Mutating a minibinder against a Coprobacillaceae alpha/beta hydrolase

An aspartate on a helix of the target, an alpha/beta hydrolase from Coprobacillaceae, meets arginine, tyrosine and serine side chains of the starting 63-residue minibinder. Beside it, the binder's fourth strand pairs with a target strand. All structures and binding outcomes here are predicted rather than measured.

Target sequence: MKKLAVLFPGIGYHCDKPLLYYSKKCLSAYGYEIIEVNYKHFPHMKDKDELIKQAEDIGYKQAEEILKDIPFSTYDEILFVSKSIGTAISARFNEEHHVNAYSIYFTPLSATFKYSLNGIAFHGTNDPWAKTNLIQCACDEAHIPLILYRDANHSLECGDVLVDISNLHDIFLHVIEAIQTVYPL

Starting binder: MLRLLRRFLRGRAEPVKETREDDVLILEFELPDGSRRTYEVRPSPNAPPGRIVFTVVSRFRRR

Modelled complex:
């Protein structure tokens, strides 16, 4: 049994940040080989819409380079775990390279829904990068289960450390259950 | 549907409050320190045949 998990971070939300750090610890304990798509650079960008479009293209080319020699077809189980712009990058990679990975989408953006999705999404209702009603409608149309964290921001945090730790525990209960619907853990 | 949701929430205590309003199931759990976790579970109206898709609003409130 060969199992692969690929982590697609955001621009400033690296693989050592809580959502991705605990994803890699959790999945490593379940026997997944872990690959991190650590982007090398992004140019400075002034406005929000241009940032998202340009970041996806730049990050996607870097993801393709990092993953170019991975023999995805040799794995029995493939998970993509992604954050923010990484959700769009991972969905694009899944679609264009026909990886057929099951995906965890942390704080997806509207851009993510341009692609075919297979997984579960997590969204904070106080996220300035993505309006809750738009994410909710997009998940309904894409047939993606959605877990909303009230008052949480783009890091799925509220600013109270005990609330944030409690939410993180809740997030991973949902992540583990979601994976178990497609792969035994 | 409720059985599937309880499996999804496995490992939690029984809810201290369970309410159904229209298509929404509201479950409230009290933790040992007196804090509360509330779930509002809504079925997706566009779920594919033979599949149940949920939207869950999760809220934590410290005591």

Residues numbered above 100 belong to the target, the rest to the binder. Each mutant is made from the parent, the best design so far.

1. The binder's loop residue Ile52 has no steady target contact. Is proline in place of Ile52 a predicted upgrade for binding? Yes, it's an upgrade, and the mutant becomes the parent. Pro52 makes no steady contact either, but Arg10 gains links to target Glu177 and Gln180, while Arg51 loses its hydrogen bond to His143. Proline may help by stiffening the loop before the fourth strand.

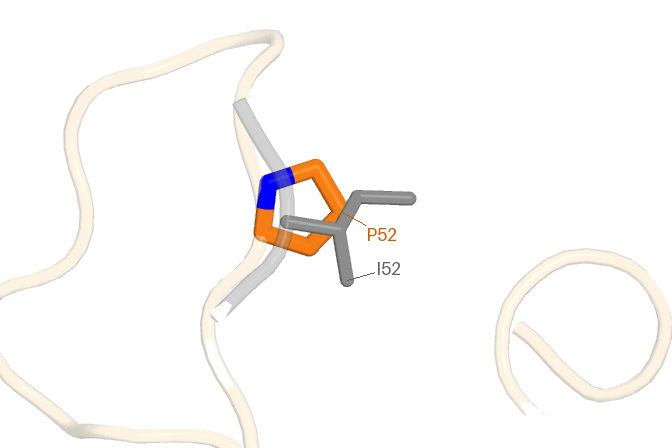
Proline (orange) in place of Ile52 (gray), with no target residue (blue in other close-ups) near enough to draw. The close-ups each come from a single predicted structure, whose polar contacts are dashed; the discussion ignores those that don't recur across predictions.

2. Arg37, on the binder's third strand, hydrogen-bonds to target Ser166 and Asn167 and lies against Asp170. In the model, does histidine in place of Arg37 tighten or loosen the complex? It loosens it greatly. His37 keeps only the Asp170 contact, the binder shifts, and Ser58 loses its backbone pairing with Arg150. Histidine probably lacks the reach for arginine's hydrogen bonds.

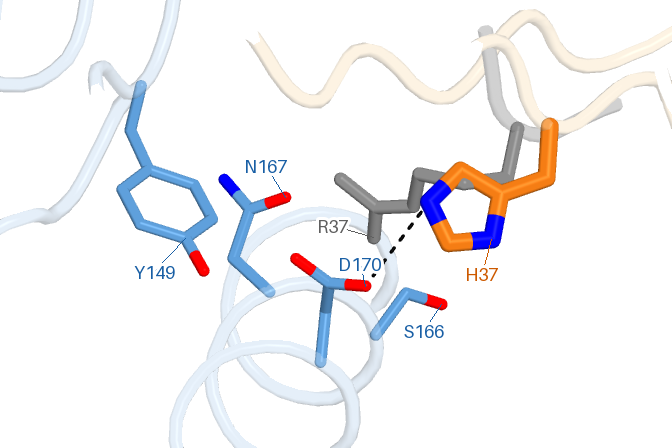
Histidine in place of Arg37, with target Ser166, Asn167 and Asp170.

3. While Arg37 bonds to the target helix, the binder's loop residues Ser44 and Pro45 touch Asp140. Do serine in place of Arg37, asparagine in place of Ser44 and histidine in place of Pro45 compromise predicted binding? Yes, severely. No reliable binding arrangement emerges. Losing Arg37 is a plausible cause, given mutant 2, but the loop mutations may contribute.

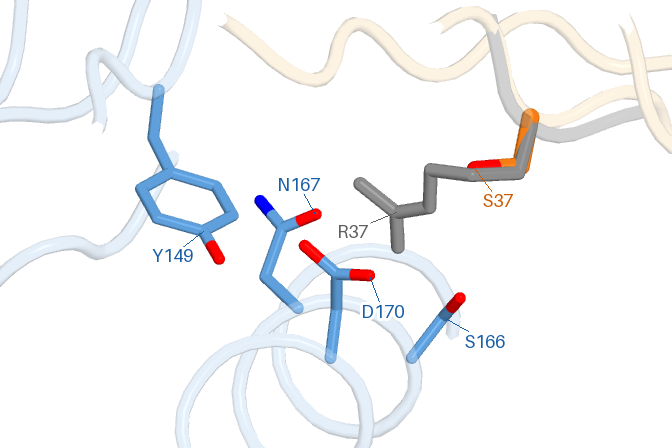
Serine in place of Arg37, laid onto the parent's pose near target Ser166, Asn167 and Asp170.

4. Leu4, on the binder's helix, has no lasting contact; Val56, on its fourth strand, pairs with target Leu146 and Leu148 and touches Ile147. Are tyrosine in place of Leu4 and isoleucine in place of Val56 a predicted upgrade? Yes, and both are carried forward. Tyr4 hydrogen-bonds to His174 and rests against Glu177 and Ala178, Ile56 keeps valine's contacts, and Arg7 takes over the Glu177 salt bridge from Arg10. Tyrosine's longer reach may explain the gain, though neither mutation is tested alone.

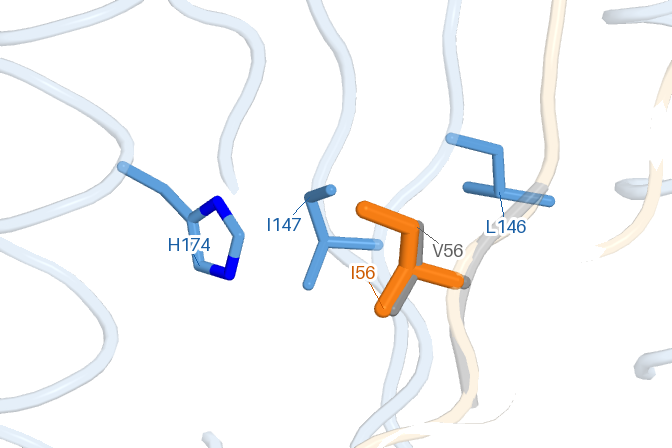
Isoleucine in place of Val56, with target Leu146, Ile147 and His174.

5. Tyr39, on the binder's third strand, hydrogen-bonds to target Asp170. Does aspartate in place of Tyr39 tighten or loosen the modelled complex? It loosens it drastically, and the binder cannot be placed with confidence. The likely trouble is trading an aromatic ring for a negative charge that faces another.

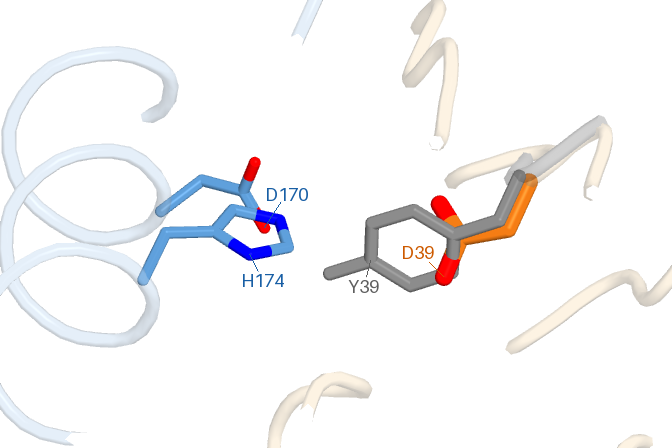
Aspartate in place of Tyr39, laid onto the parent's pose near target Asp170 and His174.

6. Phe8, on the binder's helix, sits against target Leu173, His174 and Glu177; Thr55, on the fourth strand, touches Leu146 and Leu148. Do tyrosine in place of Phe8 and serine in place of Thr55 compromise binding? Yes, predicted binding is weaker. Tyr8 keeps the same partners, but Ser55 loses Leu148. Threonine's missing methyl group may be responsible, although the added hydroxyl on Tyr8 could also matter.

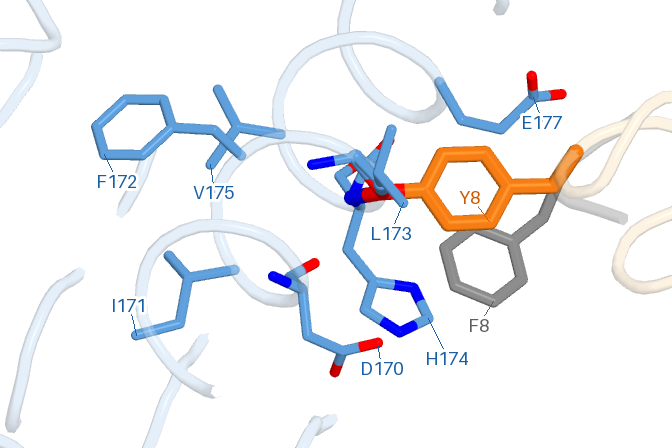
Tyrosine in place of Phe8, with target Leu173, His174 and Glu177.

7. The binder's Phe8 lies on the target helix, Pro48 in a loop meets His143, and Phe60 on the fourth strand covers Val163 and Ser166. Are histidine in place of Phe8, glutamate in place of Pro48 and histidine in place of Phe60 an upgrade? No, they are a large predicted downgrade. His8 and His60 add hydrogen bonds to Asp170 and Ser166, respectively, but His8 loses Glu177 and Glu48 leaves His143. The new polar bonds apparently cannot repay the lost nonpolar packing.

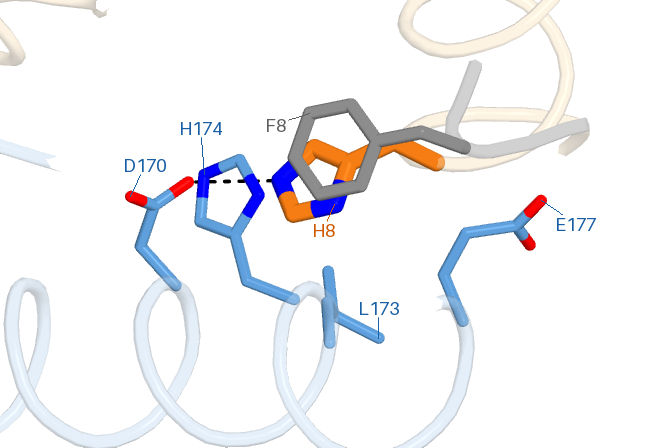
Histidine in place of Phe8, with target Asp170, Leu173 and His174.

8. The binder's helix residue Arg7 bonds to target Glu177 and Gln180, its loop residue Val53 touches His143 and Ile144, and Phe60 covers Val163 and Ser166. Do glutamine in place of Arg7, leucine in place of Val53 and leucine in place of Phe60 tighten or loosen the computed complex? They loosen it. Leu53 adds Pro145, but Gln7 only grazes the target and Leu60 loses Ser166. The lost salt bridge and ring may both count.

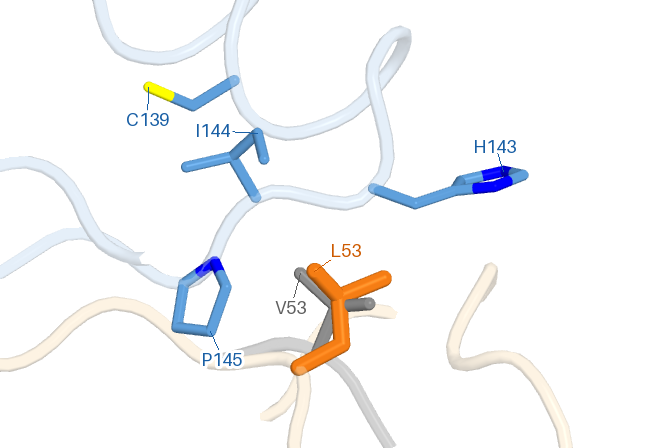
Leucine in place of Val53, with target His143, Ile144 and Pro145.

9. The binder's Tyr39 both leans on target Asp170 and hydrogen-bonds to it. Does phenylalanine in place of Tyr39 compromise predicted binding? Yes, severely in this parent. Phe39 has no steady contact, Arg37 loses its packing against Asn167, and Phe60 loses Val163. The cost may reflect this wider loss of packing more than the hydrogen bond alone.

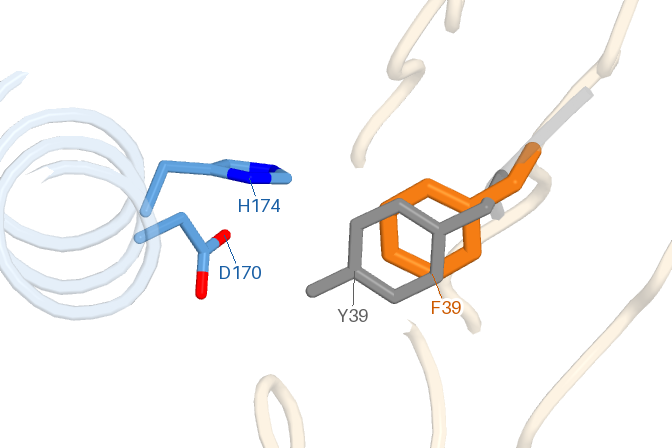
Phenylalanine in place of Tyr39, with target Asp170 and His174.

10. The binder's Arg7 and, near its tail, Arg62 form salt bridges with target Glu177 and Asp160, respectively; Phe60 covers Val163 and Ser166. Are isoleucine in place of Arg7, tyrosine in place of Phe60 and isoleucine in place of Arg62 an upgrade? No, the prediction is a downgrade. Tyr60 keeps its partners and Ile7 still touches Glu177, but Ile62 disengages and Ser58 unpairs from Arg150. Losing both salt bridges is a likely cause.

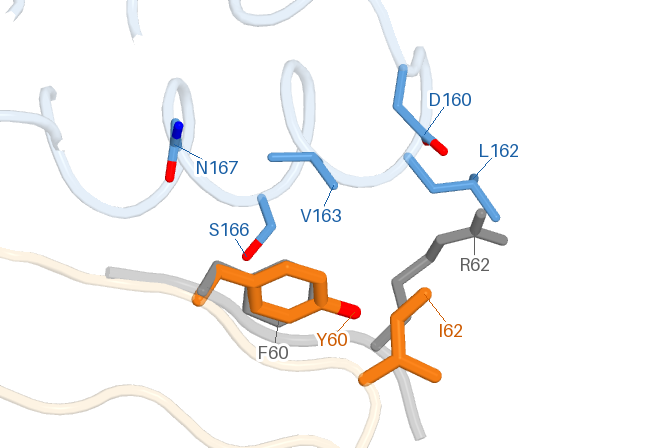
Tyrosine in place of Phe60 and isoleucine in place of Arg62, with target Asp160, Leu162, Val163 and Ser166.

11. The binder's helix residue Leu9 and loop residue Asp22 lack steady contacts, while Arg59 on its fourth strand lies against target Arg150. Do phenylalanine in place of Leu9, glycine in place of Asp22 and serine in place of Arg59 tighten or loosen the modelled complex? They tighten it, and all three join the parent. Ser59 still touches Arg150, which gains a salt bridge with binder Glu40, and Tyr4 adds Ile120 and Thr181. Relief of repulsion between the arginines is plausible, though Phe9 and Gly22, still without steady contacts, could help indirectly.

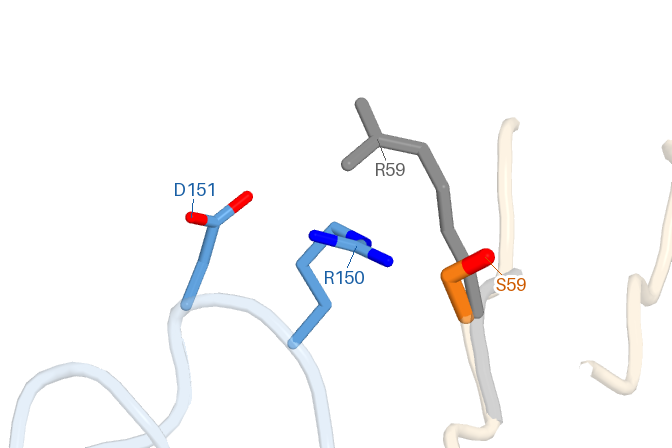
Serine in place of Arg59, with target Arg150 and Asp151.

12. Lys17, on the binder's first strand, has no steady target partner; Tyr39 bonds to Asp170. Do arginine in place of Lys17 and phenylalanine in place of Tyr39 compromise binding? No, predicted binding is about the same, and the parent stays. Arg17 remains off the interface, while Phe39 loses the hydrogen bond but, unlike in mutant 9, stays against Asp170. Packing may suffice in this parent; the contacts do not explain why it survives here.

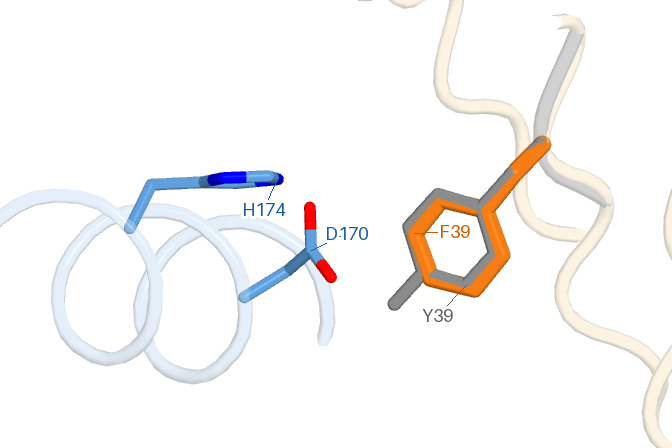
Phenylalanine in place of Tyr39, beside target Asp170 and His174.

13. The binder's loop residue Arg12 only brushes target Asp170 and Leu173, while Tyr39 bonds to Asp170. Are phenylalanine in place of Arg12 and phenylalanine in place of Tyr39 a predicted upgrade? No, they are a sideways move, and neither is kept. Phe12 grazes Leu173, Phe39 rests on Asp170, and Tyr4 loses Ile120. The Tyr39 hydroxyl again seems dispensable in this parent.

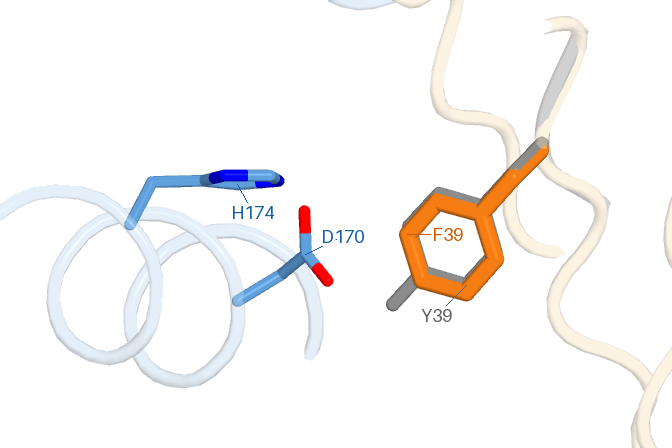
Phenylalanine in place of Tyr39, near target Asp170 and His174.

14. The binder's Arg37, Tyr39 and Phe60 together contact the target helix from Val163 to Asp170. Do asparagine in place of Arg37, arginine in place of Tyr39 and threonine in place of Phe60 tighten or loosen the modelled complex? They loosen it greatly, leaving no trustworthy placement. Changing all three probably removes too much support along that helix, though their shares cannot be separated.

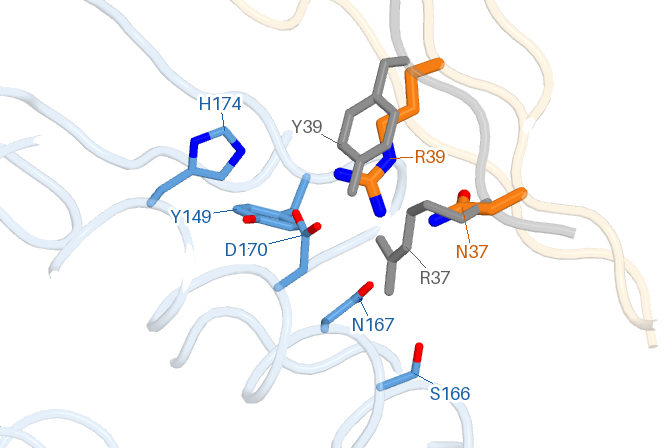
Asparagine in place of Arg37 and arginine in place of Tyr39, laid onto the parent's pose near target Ser166, Asn167, Asp170 and His174.

15. Val57, midway along the binder's fourth strand, touches target Leu148. Does proline in place of Val57 compromise predicted binding? Yes, severely, and the model finds no dependable complex. Proline lacks a backbone amide hydrogen and fits poorly within strands, so it probably disrupts the pairing made by neighbouring Ile56 and Ser58.

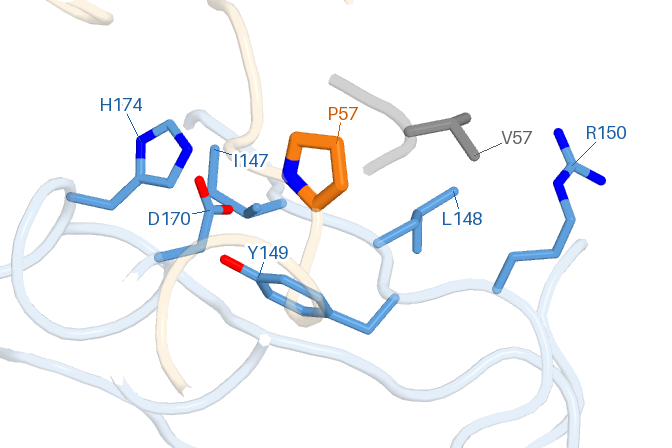
Proline in place of Val57, laid onto the parent's pose near target Ile147, Leu148, Tyr149 and Arg150.

16. In the binder's loops, Arg12 skims target Asp170 and Leu173, and Ser44 hydrogen-bonds to Asp140. Are phenylalanine in place of Arg12 and isoleucine in place of Ser44 an upgrade? No, the predicted move is sideways, and the parent stands. Phe12 brushes Leu173, while Ile44 lies against Asp140 and His143. New packing may offset the lost hydrogen bond.

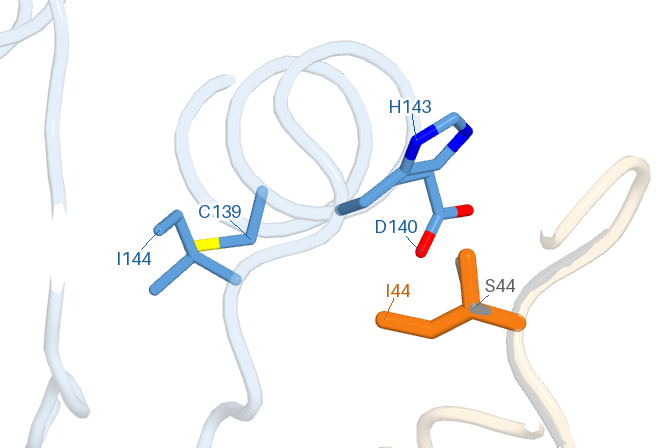
Isoleucine in place of Ser44, with target Asp140 and His143.

17. The parent's Ser44 still bonds to target Asp140. Does isoleucine in place of Ser44, alone, tighten or loosen the complex? Neither; modelled binding is about unchanged, and the mutation is not kept. Ile44 meets Asp140 and His143, and the backbone of Asn46 bonds to His143, while Phe54 loses its packing against Pro145. Gains and losses appear to cancel.

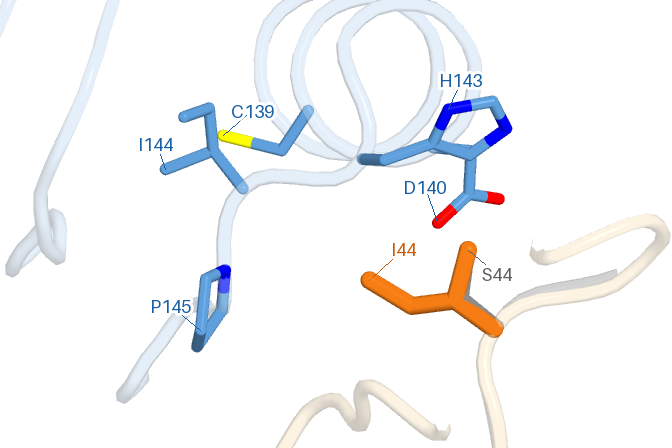
Isoleucine in place of Ser44, with target Asp140, His143 and Pro145.

The best design overall is mutant 11, predicted to bind far better than the start. It carries tyrosine in place of Leu4, phenylalanine in place of Leu9, glycine in place of Asp22, proline in place of Ile52, isoleucine in place of Val56 and serine in place of Arg59.

Final binder: MLRYLRRFFRGRAEPVKETREGDVLILEFELPDGSRRTYEVRPSPNAPPGRPVFTIVSSFRRR

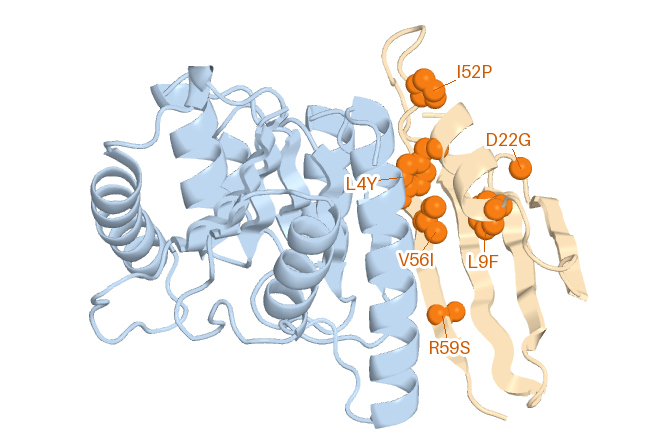
The final complex, with the target pale blue, the binder pale orange and side chains that differ from the start as orange spheres.

Against this target, the predictions favor a regular binder strand whose positions 54, 56 and 58 pair with the backbone of target Leu146, Leu148 and Arg150. Beta-branched side chains suit positions 55 to 57. Proline helps in the loop at 52 but is disfavored within the strand at 57. Near target Arg150, a small neutral residue at 59 and glutamate at 40 appear preferable to a second positive charge.

Along the target helix, the predictions favor arginine at binder position 37 to reach Ser166 and Asn167, and an aromatic ring at 39 against Asp170, with tyrosine more dependable than phenylalanine. Evidence from combined mutations also supports tyrosine at 4, phenylalanine at 8 and 60, and arginines at 7 and 62 facing Glu177 and Asp160. Positions 12 and 44 tolerate the nonpolar replacements tried. The changes to avoid are shortening Arg37, putting an acid at 39 and, probably, making the rings at 8 and 60 more polar.